A binder for this site on Listeria dUTPase faces a mixed surface: nonpolar side chains that are costly to leave in water, acidic ones that are costly to bury without a partner, and loop backbone with hydrogen bonds to satisfy. The binder here is a nanobody, which meets that surface with its three CDR loops. Every structure and binding outcome below comes from prediction, and none has been measured.

Target sequence: MNIEKMLEIQTQVDAKIMEKVDIDKPLLQNNLKLALQVEIAEFANELQSFKHWKHNKVIDDAKVKDELADCIAFALALINHYDIGNLNTELMLNTSEAESENKDSEITYSLLESLRISSDIWGQDDVVNILLILLNLAKNTLHFTEEEIEKAYMAKAKINMERQEEGY

Starting nanobody: EVQLVESGGGLVQPGGSLTLSCAASGFTFDRYVLAWYRQAPGKKRELVAGVIYRFVTKQMDSVKGRFTISRDNAKNSVYLQMNSLRAEDTAVYYCAATRLSKRGPDSEYWGQGTLVTVSS

Predicted structure:
């Protein structure tokens, strides 16, 4: 997975969006923070880990990957918004967590932690930590390959770019 | 001021065990990857293991199953448990604190290193 390429692509998507938008930087920053929180909640809703009342959960992996891609897109947009520079992508991609016996508990914990950090973002380090948590969850708990995650992001970026080119 | 102080190095026989310690001060634990690197004579420095939050780095094949990184938040310390030591594990081991977001001179800190010698 090439996070630096994904950052470059996200810069292009965001630049295209901003061609039609006049917004000050602090408001843009807060909008991106809220959007990230919303997408984390939508990701949780597709994973259904917190829905203890639901007896016959059916998980749609395509929808899960689509919501993950939205989380990644807004995280990358925030990373680019802070304009802080290079990431230690080797460390980000080579992390794992000890195996958990309870998949739903691990999902709920990871998403709660992501939401906690997202509510108090002070800089790029906070956003990069959210991205680390989400990628680790996807790889080590949900068992998505890096290729699947990158493909889902690239598909989302393509759709967003096409919408802007169509005069959206 | 950020400080990293390693301890626990020394001479050990092949098959033996050793625990390295690194006491960290002067930073928020959740902003940095705490890691052990090693450098053998004539070799480049290489990542042995790292930890951030509850996540650990993928280990080198040569140390997989033998080395375990852990942390103690109450003591602000990180440890490397080394078991089944081999001669090729002989190196200077460095504790490091690095940010996932590399910017400016505060993006990484290094300890002084501690020598581990595995010899009969």
């Amino acid at each position: 997975m090439n996070i630096e390429k994904m950052l470059e692509i996200q810069t292009q998507v965001d630049a295209k969006i901003m061609e039609k938008v006049d917004i000050d930087k602090p408001l843009l920053q807060n909008n991106l923070k809220l959007a990230l929180q919303v997408e984390i909640a939508e990701f949780a809703n597709e994973l259904q880990s917190f829905k203890h009342w639901k007896h016959n959960k059916v998980i749609d992996d395509a929808k899960v990957k689509d919501e993950l891609a939205d989380c990644i897109a807004f995280a990358l947009a925030l990373i680019n918004h802070y304009d802080i520079g290079n990431l230690n992508t080797e460390l980000m991609l080579n992390t794992s967590e000890a195996e958990s016996e309870n998949k739903d508990s691990e999902i709920t914990y990871s998403l709660l932690e992501s939401l906690r950090i997202s509510s108090d973002i002070w800089g790029q380090d906070d956003v990069v930590n959210i991205l680390l948590i989400l990628l680790n969850l996807a790889k080590n708990t949900l068992h998505f390959t890096e290729e699947e995650i990158e493909k889902a992001y690239m598909a989302k970026a393509k759709i967003n770019m096409e919408r802007q080119e169509e005069g959206y | 001021e950020v400080q990293l102080v390693e301890s626990g190095g020394g001479l050990v026989q092949p098959g033996g065990s050793l625990t390295l310690s690194c006491a960290a001060s002067g930073f928020t634990f959740d902003r940095y990857v705490l890691a052990w690197y090693r450098q053998a004579p004539g070799k480049k420095r290489e990542l042995v293991a790292g930890v951030i939050y509850r996540f650990v780095t993928k280990q080198m094949d040569s140390v997989k199953g033998r080395f375990t990184i852990s942390r103690d938040n109450a003591k602000n310390s990180v440890y490397l448990q080394m078991n089944s030591l081999r001669a090729e594990d002989t190196a200077v081991y460095y504790c490091a604190a690095t940010r996932l977001s590399k910017r400016g001179p505060d993006s990484e800190y290094w300890g002084q290193g501690t020598l581990v010698t595995v010899s009969s």

Numbering is sequential along each chain and follows no antibody scheme. Each candidate is compared with its parent, the best design so far.

## Position 52

Problem: In CDR2, what follows from swapping I to S at position 52?

Solution: Predicted binding is weaker, so isoleucine stays. In the parent it rests against target L132, whereas the serine candidate cannot be placed reliably. A small polar side chain probably covers that leucine poorly.

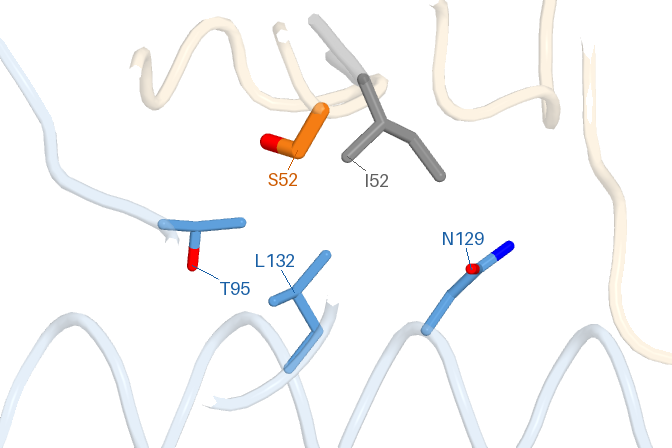
I to S at position 52, overlaid on the parent's pose, with the old side chain gray, the new one orange and target T95, N129 and L132 blue. The close-ups each come from a single predicted structure, whose polar contacts are dashed; the description keeps to bonds found in a majority of the models.

## Position 101

Problem: How does S to V at position 101, in CDR3, fare?

Solution: It outperforms the parent in silico and is kept. Serine only grazes the target, while valine fits against target G85, Q124, D125 and V128, probably filling space that serine leaves open. Elsewhere, binder R31 gains contact with target D125, and binder F55 with target T95.

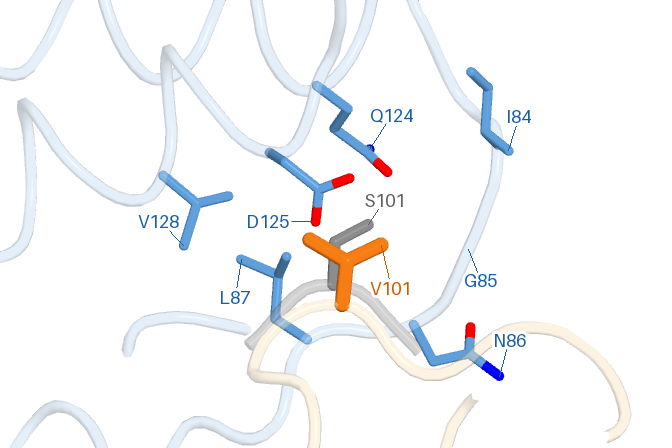
S to V at position 101, with target I84, G85, Q124, D125 and V128.

## Position 103

Problem: What happens when CDR3 gives up a charge through R to I at position 103?

Solution: Predicted binding is stronger, and isoleucine carries forward. The local contacts do not explain why, since arginine lies against target I84 and isoleucine only brushes it. Binder L100 gains contact with target L91, so the benefit may be indirect.

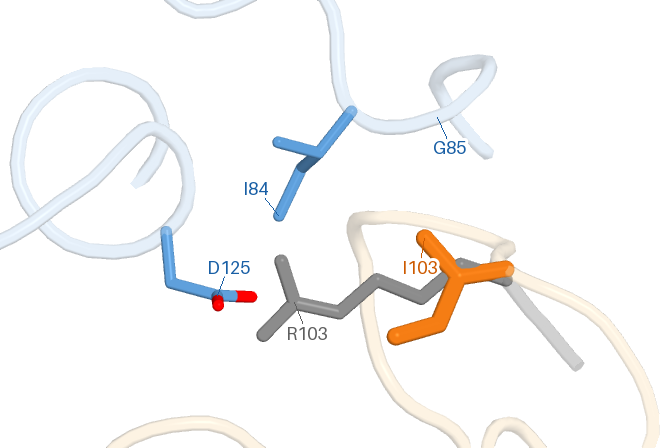
R to I at position 103, near target I84, G85 and D125.

## Alanine at 101

Problem: What does trimming V to A at position 101 do?

Solution: The candidate underperforms in silico, and valine remains. Valine nestles against target I84, G85, Q124, D125 and V128, but alanine just skims target N86, L87 and D125. New contacts from binder L100 to target L132 and binder K102 to target L87 apparently cannot replace that packing.

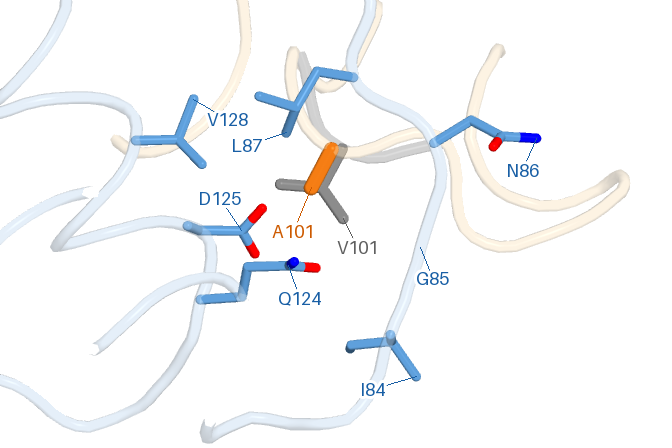
V to A at position 101, with target I84 through L87, D125 and V128.

## Serine at 101

Problem: How does V to S at position 101 compare with the parent?

Solution: Predicted binding is far weaker, so valine again stays. Its seat between the target's I84 loop and V128 helix gives way to a complex that cannot be modelled with confidence. Serine and alanine together suggest a need for nonpolar bulk, although serine still allows a pose in the starting design.

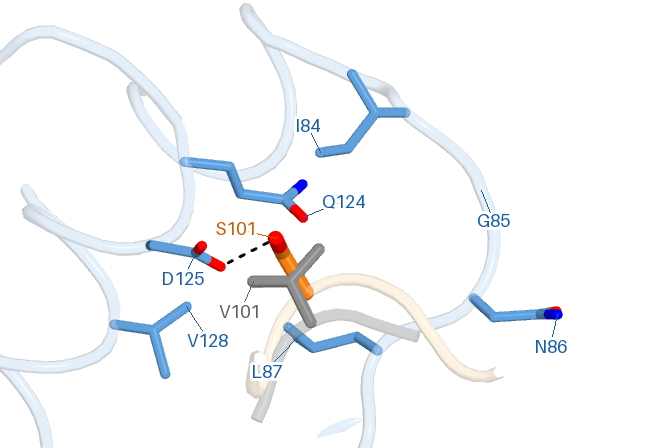
V to S at position 101, beside target I84, G85, Q124, D125 and V128.

## Position 99

Problem: What is the effect of R to G at position 99, in CDR3?

Solution: This swap underperforms in silico and is dropped. Arginine forms a salt bridge with target D125, while glycine has no side chain and hardly reaches target N88. Binder D30, R31 and V33 also lose their respective contacts with target N129, D125 and L91, suggesting that the bridge helps hold CDR1 against the target too.

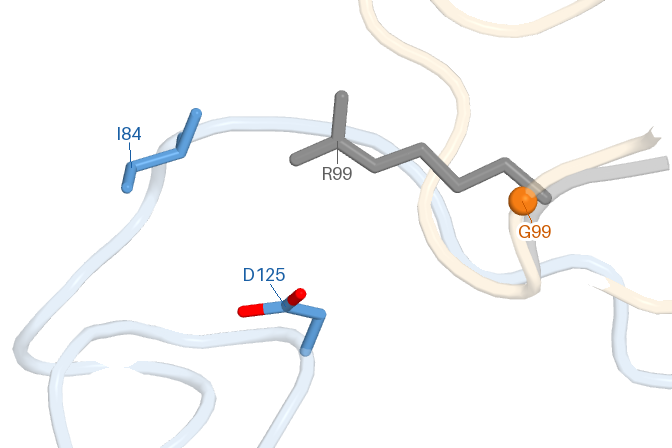
R to G at position 99, with target I84 and D125.

## Position 100

Problem: How does CDR3 respond to L to F at position 100?

Solution: The candidate underperforms by a wide margin in silico, and leucine is retained. Leucine sits among target L91, M92 and V128, with a backbone hydrogen bond to the backbone of target N88. Phenylalanine yields no dependable pose, perhaps because its rigid ring is too large for this nonpolar hollow.

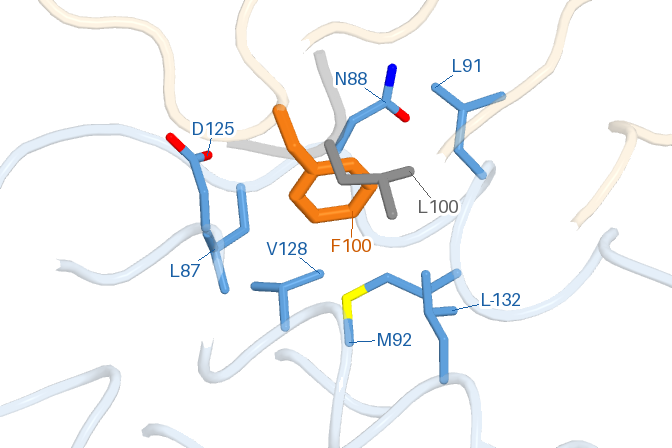
L to F at position 100, among target N88, L91, M92, V128 and L132.

## Position 58

Problem: What comes of K to S at position 58, in CDR2?

Solution: Predicted binding weakens, so lysine stays. Both residues make the same backbone hydrogen bond with target N94, which leaves the result unexplained locally. The loss appears in another loop, where binder L100 no longer contacts target M92.

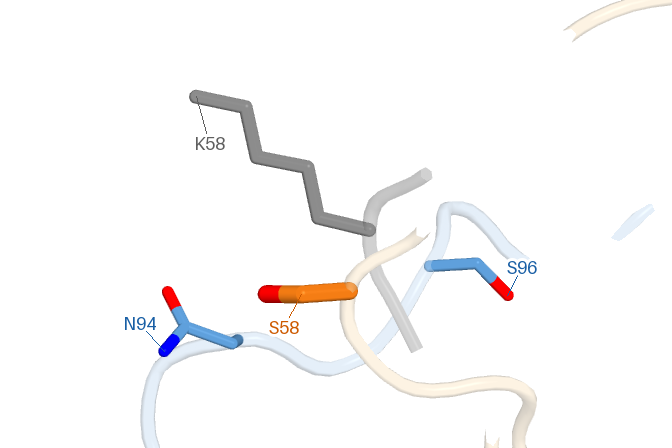
K to S at position 58, near target N94 and S96.

## Phenylalanine at 103

Problem: How does an aromatic swap, I to F at position 103, turn out?

Solution: It underperforms the parent in silico and is set aside. Phenylalanine makes fuller contact with target I84 than isoleucine does here, but binder R31 loses contact with target D125. Closer packing at one residue need not improve the whole interface.

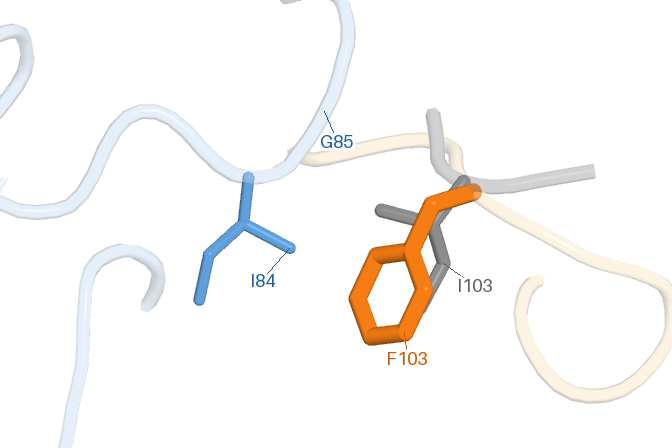
I to F at position 103, beside target I84 and G85.

## Position 55

Problem: What happens when CDR2 undergoes F to V at position 55?

Solution: Predicted binding strengthens, making this the new parent. Phenylalanine contacts target I133 and N136, and valine keeps both while adding target T95 and L132. Binder Y53 trades its hydrogen bond to target N129 for packing against target E113, I117 and I133.

The smaller residue may let the loop settle differently. That seems to outweigh two further losses, the contact of binder I52 with target L132 and the hydrogen bond from binder R54 to target S110.

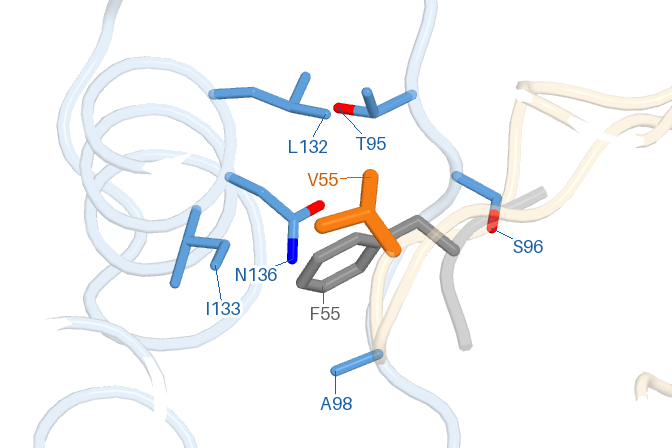
F to V at position 55, with target T95, L132, I133 and N136.

## Proline at 103

Problem: What does I to P at position 103 bring?

Solution: Weaker predicted binding leaves isoleucine in place. In the current parent it leans on target I84, whereas proline only grazes target N86. The lost nonpolar contact or proline's constraint on the backbone could be responsible.

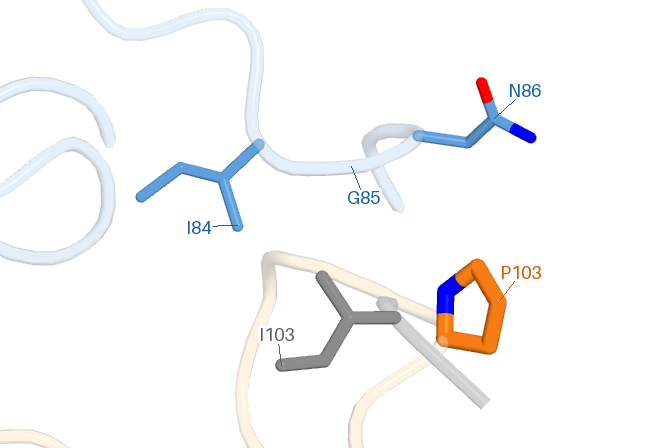
I to P at position 103, near target I84, G85 and N86.

## Positions 31 and 52

Problem: How do R to K at position 31, in CDR1, and I to L at position 52, in CDR2, fare together?

Solution: The pair outperforms the parent in silico, and both swaps are kept. Lysine preserves arginine's salt bridge to target D126. Leucine settles against target N129 and L132, which isoleucine scarcely reaches in this parent. Its different branching may suit that surface, but neither swap is tested alone, so neither can take the credit.

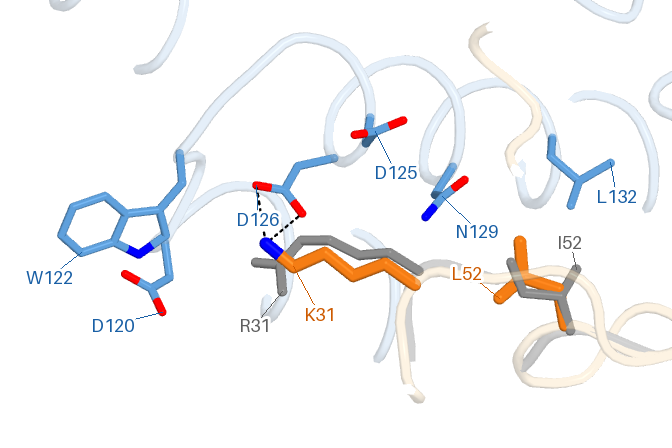
R to K at position 31 and I to L at position 52, with target D125, D126, N129 and L132.

## Phenylalanine at 103 in a new parent

Problem: With CDR1 and CDR2 now altered, what does I to F at position 103 do?

Solution: Once more, predicted binding is weaker and isoleucine stays. Isoleucine rests on target I84, while the ring finds no consistent partner. Binder V101 gains contact with target L87, but binder K102 stops packing against target N88. Similar outcomes in two parents suggest that phenylalanine suits this position less well.

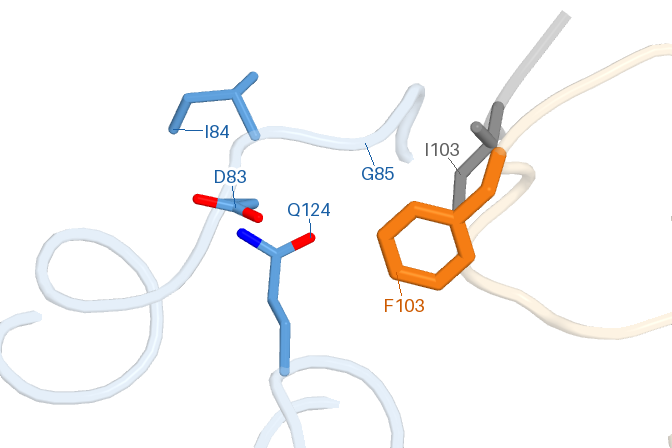
I to F at position 103, with target D83, I84, G85 and Q124.

## Position 98

Problem: What results from T to I at position 98, in CDR3?

Solution: The candidate outperforms in silico and becomes the parent. Threonine only brushes target N88 and L91, whereas isoleucine packs against that leucine. Both are branched near the backbone, so replacing the hydroxyl with a longer hydrocarbon arm plausibly supplies the fit. Neighbouring binder R99 also gains packing against target D125.

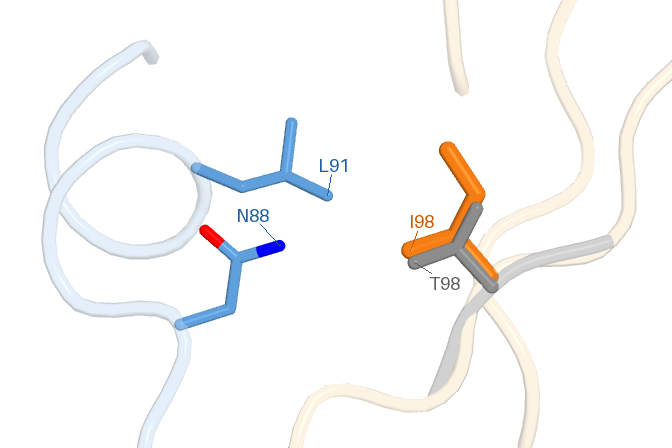
T to I at position 98, beside target N88 and L91.

## Position 53

Problem: How does a larger CDR2 ring, Y to W at position 53, compare?

Solution: Predicted binding is weaker, and tyrosine remains. Either ring lies across target E113, I117, N129 and I133, so the cause may lie elsewhere. Binder K31 loses its salt bridge to target D126 and its backbone hydrogen bond to target N129, and binder R99 loses packing against target D125. New links from binder D30 to target N129 and binder K31 to target D125 apparently do not compensate.

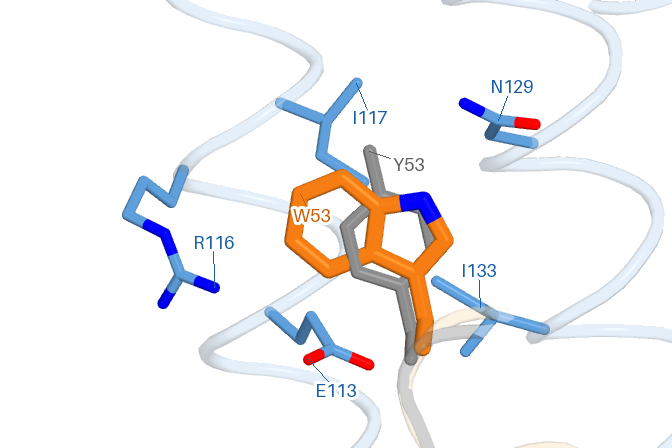
Y to W at position 53, with target E113, R116, I117, N129 and I133.

## Position 56

Problem: What does lengthening V to L at position 56, in CDR2, do?

Solution: Leucine underperforms in silico, so valine is retained. Each pairs its backbone with that of target S96 through a hydrogen bond, and the contacts offer no explanation for the difference.

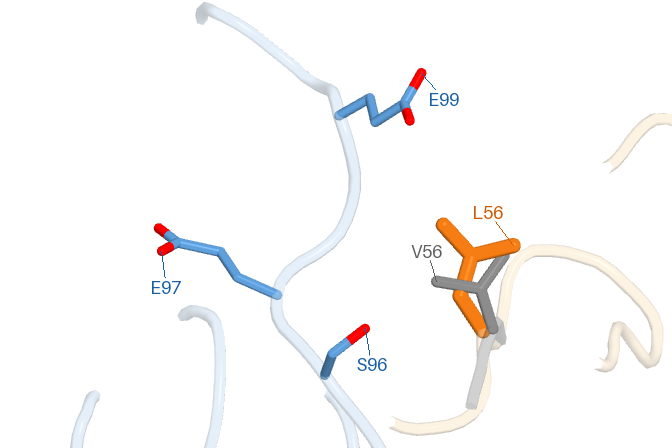
V to L at position 56, near target S96, E97 and E99.

## Tryptophan at 99

Problem: What follows from R to W at position 99?

Solution: Predicted binding is much weaker, and arginine stays. Arginine both lies against target D125 and pairs with its charge, while the tryptophan candidate has no reliable placement. Since glycine also falls short, a flexible, positively charged side chain probably matters more here than bulk alone.

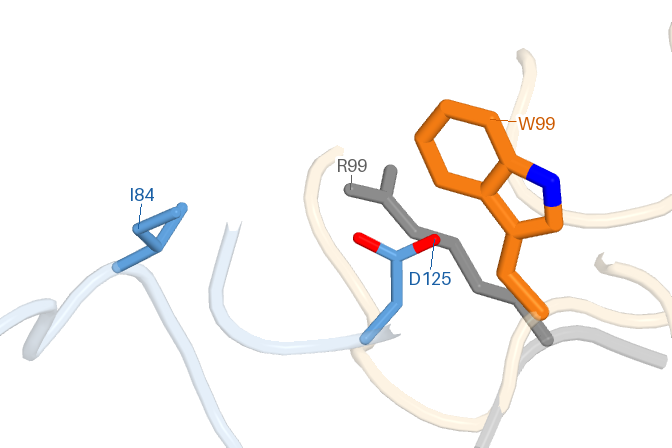
R to W at position 99, beside target I84 and D125.

## The resulting design

The best design overall far outperforms the start in silico. It carries R to K at position 31, I to L at 52, F to V at 55, T to I at 98, S to V at 101 and R to I at 103.

Final nanobody: EVQLVESGGGLVQPGGSLTLSCAASGFTFDKYVLAWYRQAPGKKRELVAGVLYRVVTKQMDSVKGRFTISRDNAKNSVYLQMNSLRAEDTAVYYCAAIRLVKIGPDSEYWGQGTLVTVSS

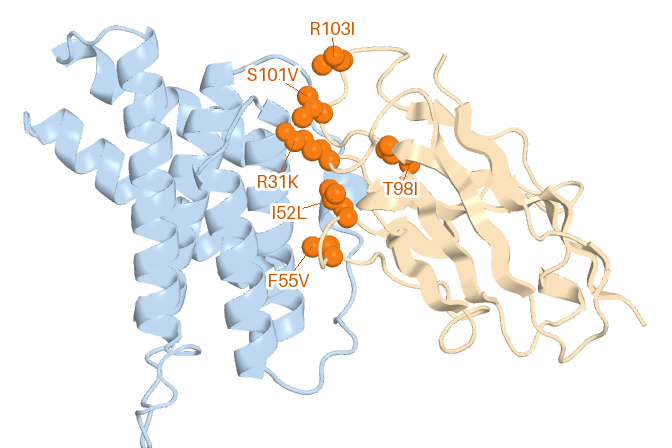
The final complex, with the target pale blue, the binder pale orange and side chains that differ from the start as orange spheres.

## What this target wants

The predictions favor medium-sized aliphatic side chains over the target's nonpolar patches. In CDR3, binder I98 and L100 cover target L91, with L100 also reaching target M92, V128 and L132. Binder V101 spans target I84 and V128, and binder I103 rests on target I84. In CDR2, binder L52 and V55 meet target L132, while the ring of binder Y53 covers target I117 and I133.

Around this core, the models favor positive charges facing acidic residues: binder K31, R54 and R99 pair with target D126, E106 and D125, respectively. Backbone hydrogen bonds tie binder V56, K58, L100 and K102 to target S96, N94, N88 and N86, in that order.

In the binder, the predictions disfavor small replacements at 52, 58, 99 and 101, proline at 103 and leucine at 56. They also count against phenylalanine at 55, 100 and 103 and tryptophan at 53 and 99. The largest predicted penalties fall at positions 99 to 101, where the favored pattern is arginine, leucine and valine.